# Designing a minibinder against a Xenorhabdus phage protein

A phenylalanine stands out on one helix of the target, a phage protein from Xenorhabdus, where its aromatic ring has several acidic side chains for neighbours. The binder is an 87-residue helical miniprotein. All structures and effects on binding described here are a model's predictions, not measurements.

Target sequence: MTVSLINKKNGEPSIELTNGNWFEILDIPGMERLIDTEHFCDSVEGNANTAQKMADLIANWAPLDKWGNGDPEFQERLKNRVVEFLRTCEGFYTY

Starting binder sequence: LSNIDIFISLSNRFVVELKKEGSSAEKSVKRLEGYIAELKSGSGSAMMVVMKIKLAKRRAAADYPSLEPLFAEIKKVTDKVMAELGH

Structure prediction before any mutation:
Amino acid sequence: MTVSLINKKNGEPSIELTNGNWFEILDIPGMERLIDTEHFCDSVEGNANTAQKMADLIANWAPLDKWGNGDPEFQERLKNRVVEFLRTCEGFYTY
Amino acid sequence: LSNIDIFISLSNRFVVELKKEGSSAEKSVKRLEGYIAELKSGSGSAMMVVMKIKLAKRRAAADYPSLEPLFAEIKKVTDKVMAELGH
């Protein structure tokens, strides 16, 4: 099971996350002030300004506790891809 | 006692403390009570319901900082339950 973050502009590019990756992002302190984290089973969306703030939270987050346990290079690459998506999207939604 | 039983017990304790914040917390209390009942009913995905409870507690602890120590105390059992459910 995966969650896709989709750029509102043209629906591309997108990035796919496992549910586990998405849950860890939703649990980052402060994320609950930016998006509707409790209703994650529905589509979540944000404008470009919200996405920038999310990228800042994720960039400072240390995912090594759970995210990709035992392969820190893969985890760092995935974190960087998510941050880049959020910093360059023109708003996003999940699917 | 299973980890899910301990989690439910501690989540109910969190609700008791949240109720002490008064009428301003009533919506958060009702949401948490509903999620806890959903978990106990066994309907749907237990992992998803546990995650709803976790995120609702995080929001409540952000709104009512006096609850942050209890939220943090529950973290270890929450992590165990999520691991048992395949997270």

Each design makes one change to the template, meaning the best binder so far, and is ranked against it. The first template is the starting binder, which the model cannot place reliably on the target.

1. What does Met48Leu do in the binder's third helix? Met48 has no dependable contacts in the starting binder. The design ranks about level with the template, so the change is not kept. Leu48 is modelled against the target's Phe40 and Cys41, but trading one hydrophobic side chain for another seems to offer no advantage.

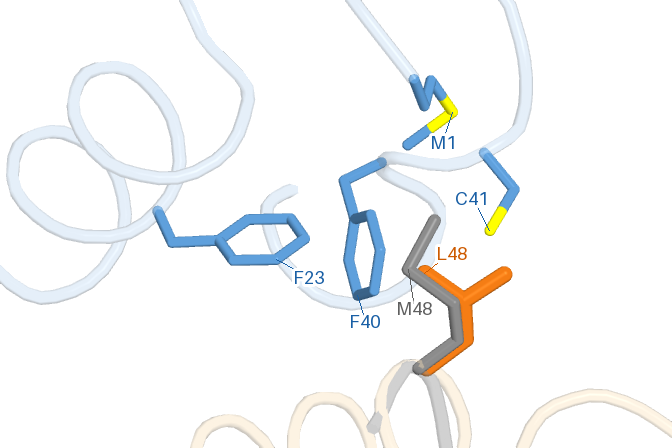
Met48Leu is shown with the old side chain in gray, the new one in orange, and target residues Met1, Phe23, Phe40 and Cys41 in blue. Only one of the repeated predictions is pictured each time, with dashes for its possible hydrogen bonds; the text goes by what most predictions agree on, which may be fewer bonds.

2. How does Ala56Pro fare in the same helix? Ala56 has no established partner on the target. This design ranks lower, and alanine stays. The binder still lacks a reliable placement, so contacts cannot explain the result. Proline has no backbone amide hydrogen to donate and may disturb the helix.

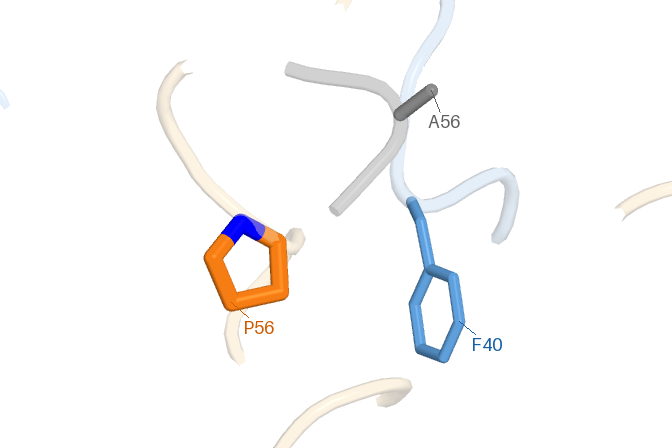
Ala56Pro is shown near target Phe40, with the old binder laid onto the new pose.

3. What follows when Arg31Glu reverses a charge in the binder's second helix? No contacts can be assigned to Arg31 in this template. The ranking is essentially unchanged, and arginine is retained. Glu31 lies close to the target's Glu38, a pairing of like charges that may cost little when the template has no settled interface to lose.

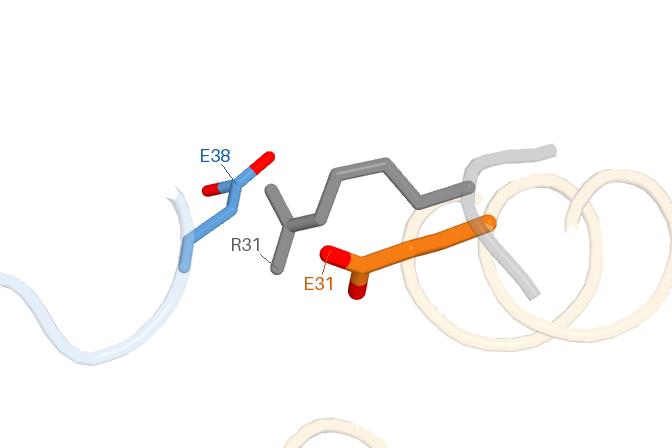
Arg31Glu appears beside target Glu38.

4. What is the effect of Arg59His in the third helix? Arg59 has no defined contacts at this stage. The histidine design ranks lower and is set aside. Its side chain is shorter and mostly uncharged, but the binder's position remains too uncertain to link either property to the drop.

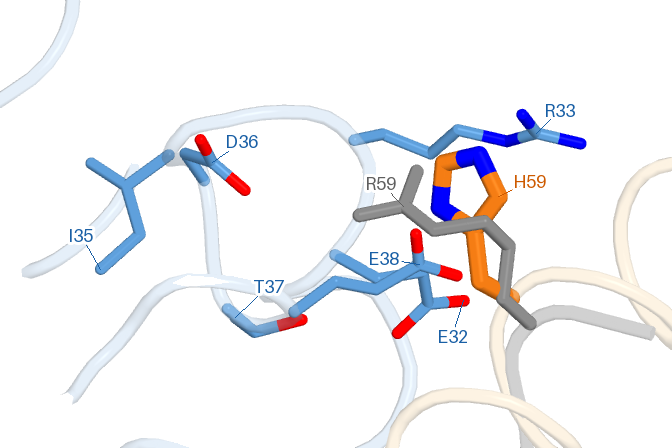
Arg59His is drawn with target Glu32, Arg33, Ile35, Asp36, Thr37 and Glu38.

5. How does the binder respond to Asp79Leu in its fourth helix? Asp79 has no reliable target partner. Replacing this acid with a hydrophobic residue gives a design that ranks lower, so aspartate remains. The model still cannot settle on a complex, and the cause is unclear.

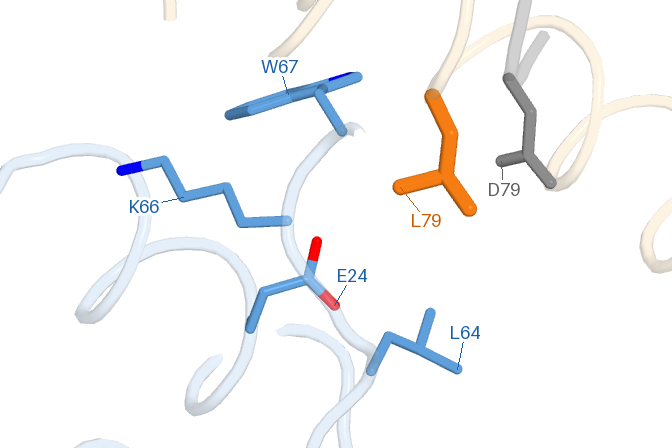
Asp79Leu is shown with target Glu24, Leu64, Lys66 and Trp67.

6. What happens when Met51Phe puts an aromatic ring on the third helix? The contacts of Met51 are undefined in the starting binder. The design ranks lower, leaving the template as it is. No trustworthy placement emerges with Phe51 either, so there are no contacts to account for the loss.

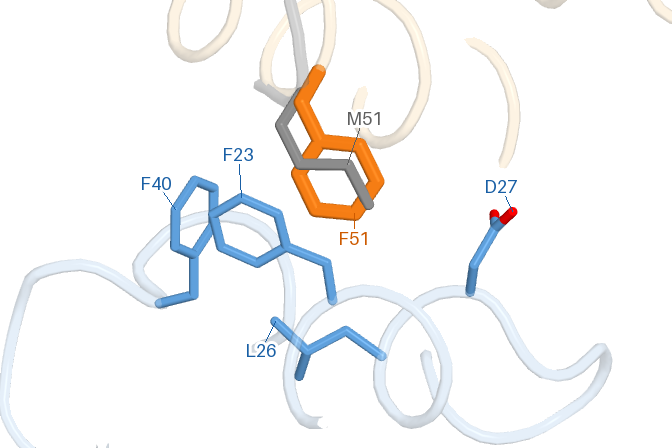
Met51Phe appears with target Phe23, Leu26, Asp27 and Phe40.

7. What comes of Lys54Arg, an exchange of positive residues in the third helix? Lys54 has no dependable contacts. The design ranks far higher and becomes the template. The binder now takes a defined position, with Arg54 lying against the target's Phe23 and Asp27 and forming a salt bridge to the latter. Both side chains carry the same charge, so the gain probably comes from arginine's longer reach and flat guanidinium group, which suit an acid next to an aromatic ring.

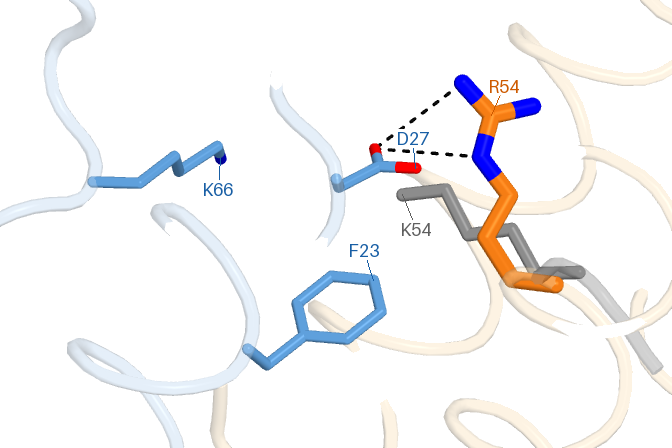
Lys54Arg is drawn with target Phe23, Asp27 and Lys66.

8. How does Ala56Asn fare in the template carrying Arg54? Here Ala56 only grazes the target's Glu38. The design ranks far lower and is not carried forward. The binder loses its reliable placement, which the faint original contact does not explain.

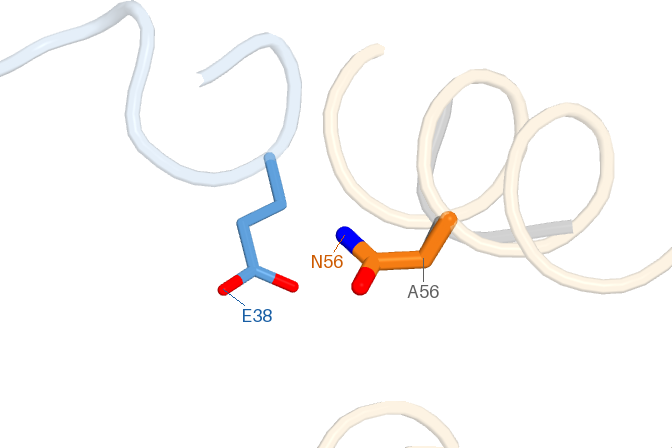
Ala56Asn is shown beside target Glu38.

9. What does Met51Leu do to the third helix's contact with the target? Met51 rests against the rings of target Phe23 and Phe40. With leucine the design ranks far lower, and methionine stays. The model no longer places the binder with any certainty. Methionine's flexible, unbranched chain may fit these rings in a way that a branched one cannot.

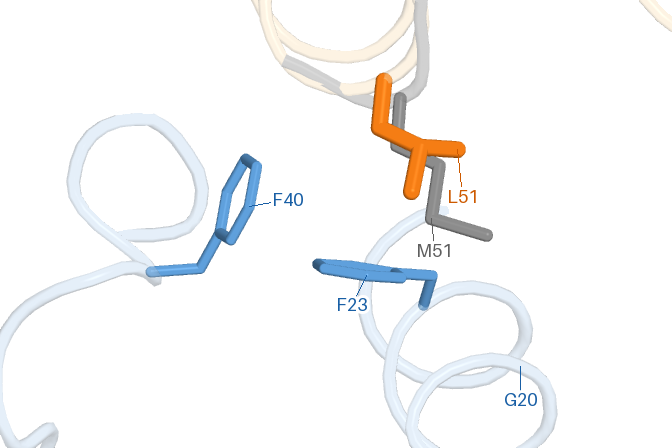
Met51Leu appears with target Gly20, Phe23 and Phe40.

10. What about Leu55Val, one helical turn further along? Leu55 sits among the target's Phe23, Leu26, Asp27 and Phe40. This design ranks far lower, so leucine is retained. The complex becomes uncertain, plausibly because valine is too short to fill this largely hydrophobic patch and is also less suited to a helix.

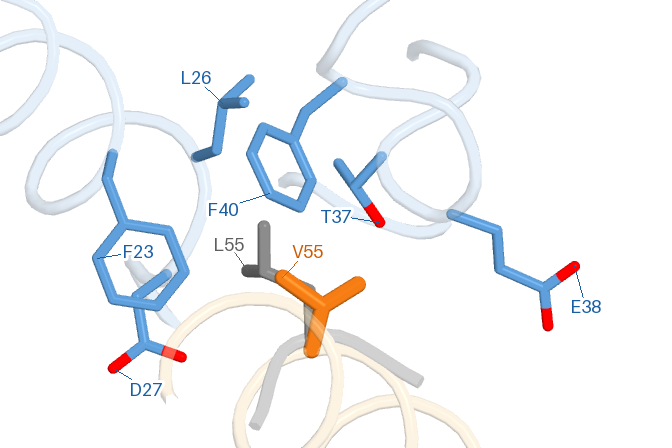
Leu55Val is drawn with target Phe23, Leu26, Asp27, Thr37, Glu38 and Phe40.

11. What results when Ala56Glu adds a negative charge to the third helix? Ala56 makes only a glancing contact with target Glu38. The design ranks lower and is dropped. Glu56 finds no steady partner, and contacts rearrange around it. Binder Met47 and Met48 meet target Phe23 in place of Arg54 and Leu55, binder Arg59 gains a hydrogen bond to the backbone of target Thr37, and binder Ala62 leaves target Glu32. Repulsion from Glu38 may be nudging the helix into a poorer fit.

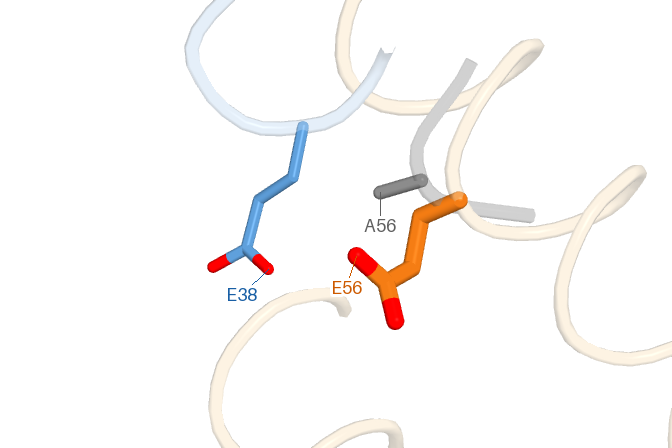
Ala56Glu is shown near target Glu38.

12. How does Arg31Tyr play out in the second helix? In this template Arg31 forms a salt bridge with target Glu38, and it both leans on and hydrogen-bonds to target His39. The tyrosine design ranks lower, and arginine stays. Tyr31 merely brushes His39, which suggests that arginine's charge and hydrogen bonding are useful once the binder has a defined position.

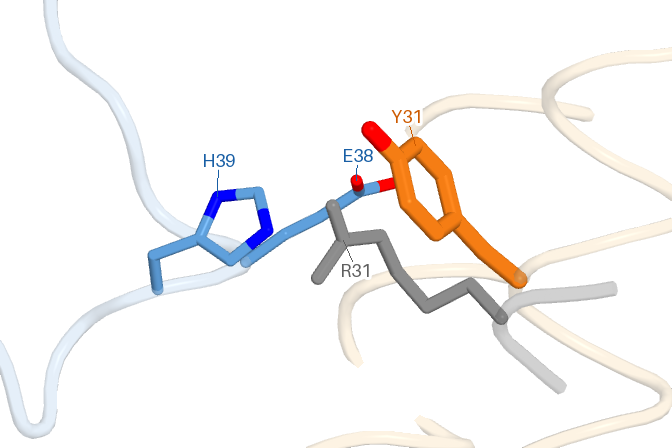
Arg31Tyr appears with target Glu38 and His39.

13. What does Arg59Tyr bring to the third helix? Arg59 lies against the target's Glu32 and Glu38 and hydrogen-bonds to the backbone of Glu32. The design ranks far lower and is discarded. Tyr59 bonds to the backbone of target Leu26 and contacts Glu32, Ile35, Thr37 and Phe40, while the whole binder shifts. Binder Lys27 takes over the salt bridge to Glu38 from Arg31, which instead bonds to the target backbone at Thr37 and Glu38. Binder Met48 and Met51 both lose target Phe40. Accommodating the ring seems to cost more than the new contacts return.

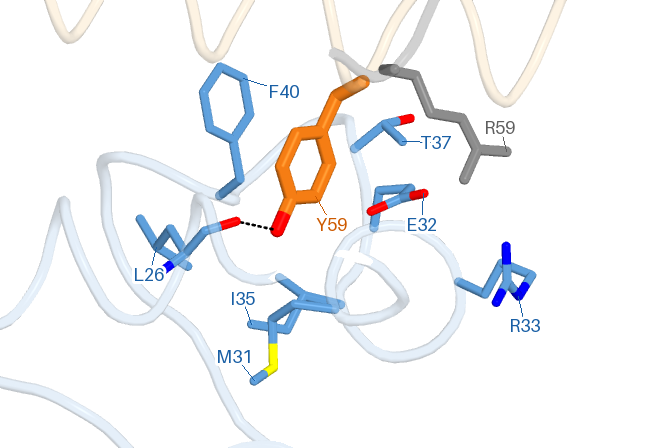
Arg59Tyr is drawn with target Leu26, Met31, Glu32, Arg33, Ile35, Thr37 and Phe40.

14. What does Arg59Lys do at the same position? Arg59 again starts against target Glu32 and Glu38, with its hydrogen bond to the Glu32 backbone. The design ranks higher, and Lys59 joins Arg54 in the template. Lysine keeps contact with both glutamates but gives up the hydrogen bond, so the contacts alone do not explain the gain. A slimmer side chain that is still positive may sit more easily between the acids.

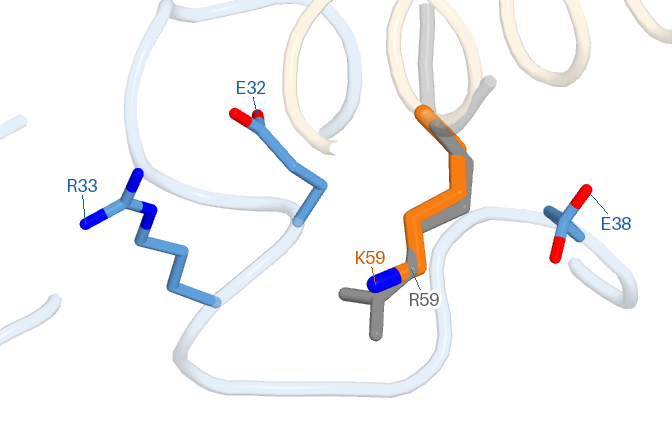
Arg59Lys is shown with target Glu32, Arg33 and Glu38.

15. What follows from Lys52Asp, a charge reversal in the third helix? Lys52 has only a light touch on target Phe40 and Cys41. The design ranks far lower, and lysine is kept. No reliable complex remains. Aspartate may be repelled by the nearby target Glu38, and its weak tendency to form helices could add to the cost.

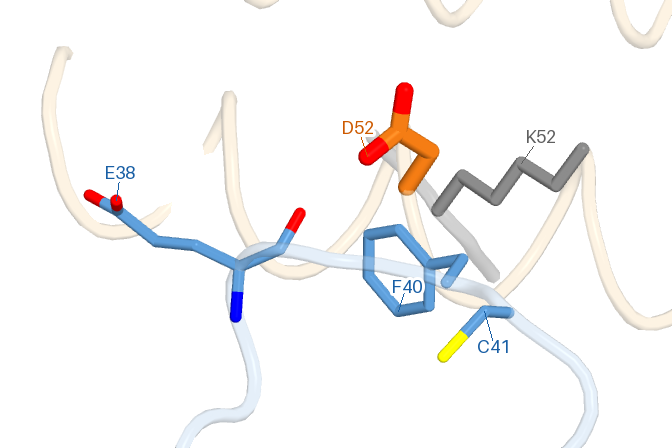
Lys52Asp appears with target Glu38, Phe40 and Cys41.

16. How does Ala62Lys fare near the end of the third helix? Ala62 sits against target Glu32. This design ranks far lower, so the template keeps alanine. The binder's placement becomes uncertain. Although lysine could in principle pair with Glu32, it may lack room here or be repelled by the neighbouring target Arg33.

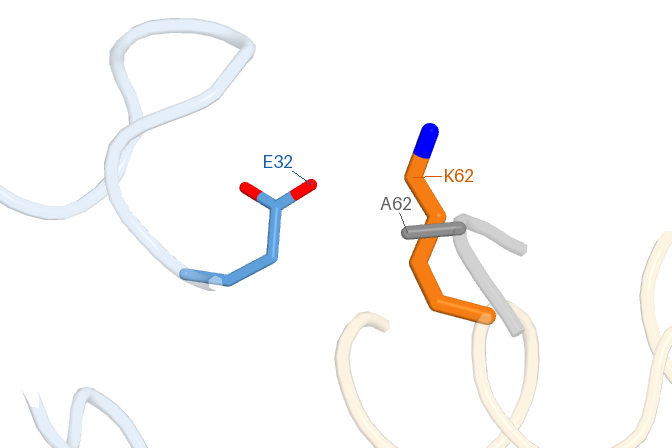
Ala62Lys is drawn beside target Glu32.

17. How does Ala56Asn fare in the template carrying both Arg54 and Lys59? Ala56 still just skims target Glu38. The design ranks higher and becomes the template. Asn56 rests against Glu38 and hydrogen-bonds to its backbone, while binder Lys52 settles onto target Phe40. The same change ranks far lower in design 8, whose template differs only in having Arg59. Lysine, about one helical turn away, may leave the space that asparagine needs to reach the target backbone.

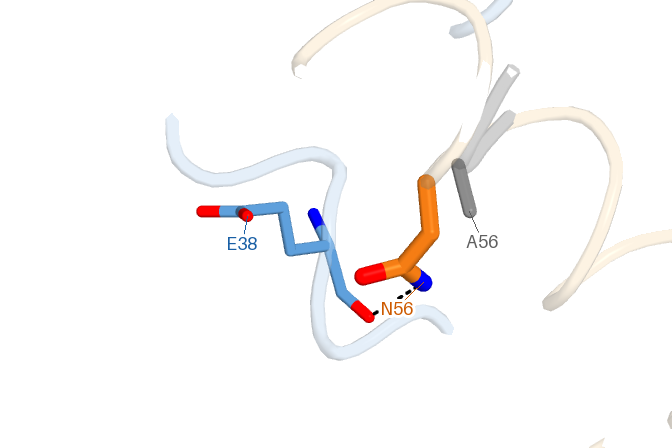
Ala56Asn is shown with target Glu38.

The best binder overall is design 17, which combines Lys54Arg, Arg59Lys and Ala56Asn. It ranks far higher than the starting binder, and its interface is predicted with confidence.

Final binder sequence: LSNIDIFISLSNRFVVELKKEGSSAEKSVKRLEGYIAELKSGSGSAMMVVMKIRLNKRKAAADYPSLEPLFAEIKKVTDKVMAELGH

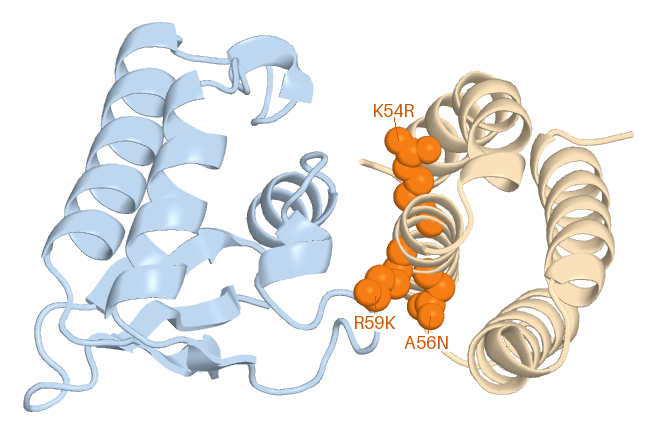
The whole final complex shows the target in pale blue and the binder in pale orange, with side chains that differ from the start as orange spheres.

Against this target, the predictions favor a binder whose third helix lays hydrophobic side chains across the target's Phe23 and Phe40. Binder Met51 and Leu55 reach both rings, flanked by Met48 and Lys52 on Phe40 and by Met82, from the fourth helix, on Phe23. Shape appears to matter at the centre, where position 51 prefers flexible methionine and position 55 prefers the reach of leucine.

Around this core, the predictions favor positive side chains facing the target's acids. Binder Arg54, paired with target Asp27, gives the largest gain in ranking. Binder Arg58 also pairs with Asp27, Arg31 pairs with target Glu38, and Lys59 lies against target Glu32 and Glu38. A neutral asparagine at binder position 56 adds a hydrogen bond to the target backbone, but is favored alongside Lys59 and not Arg59. At the edges, binder Asp63 forms a salt bridge with target Arg33, and binder His87 hydrogen-bonds to target Glu24. No design tests positions 58, 63, 82 or 87, so their roles rest on the modelled structure alone.

The predictions disfavor acids at binder positions 52 and 56, proline at 56, tyrosine at 31 or 59, and lysine in place of the small Ala62. They also argue against assuming that similar hydrophobic residues are interchangeable at 51 and 55. What they favor is a closely fitted hydrophobic centre with a mostly positive rim, whose neighbouring side chains are judged together.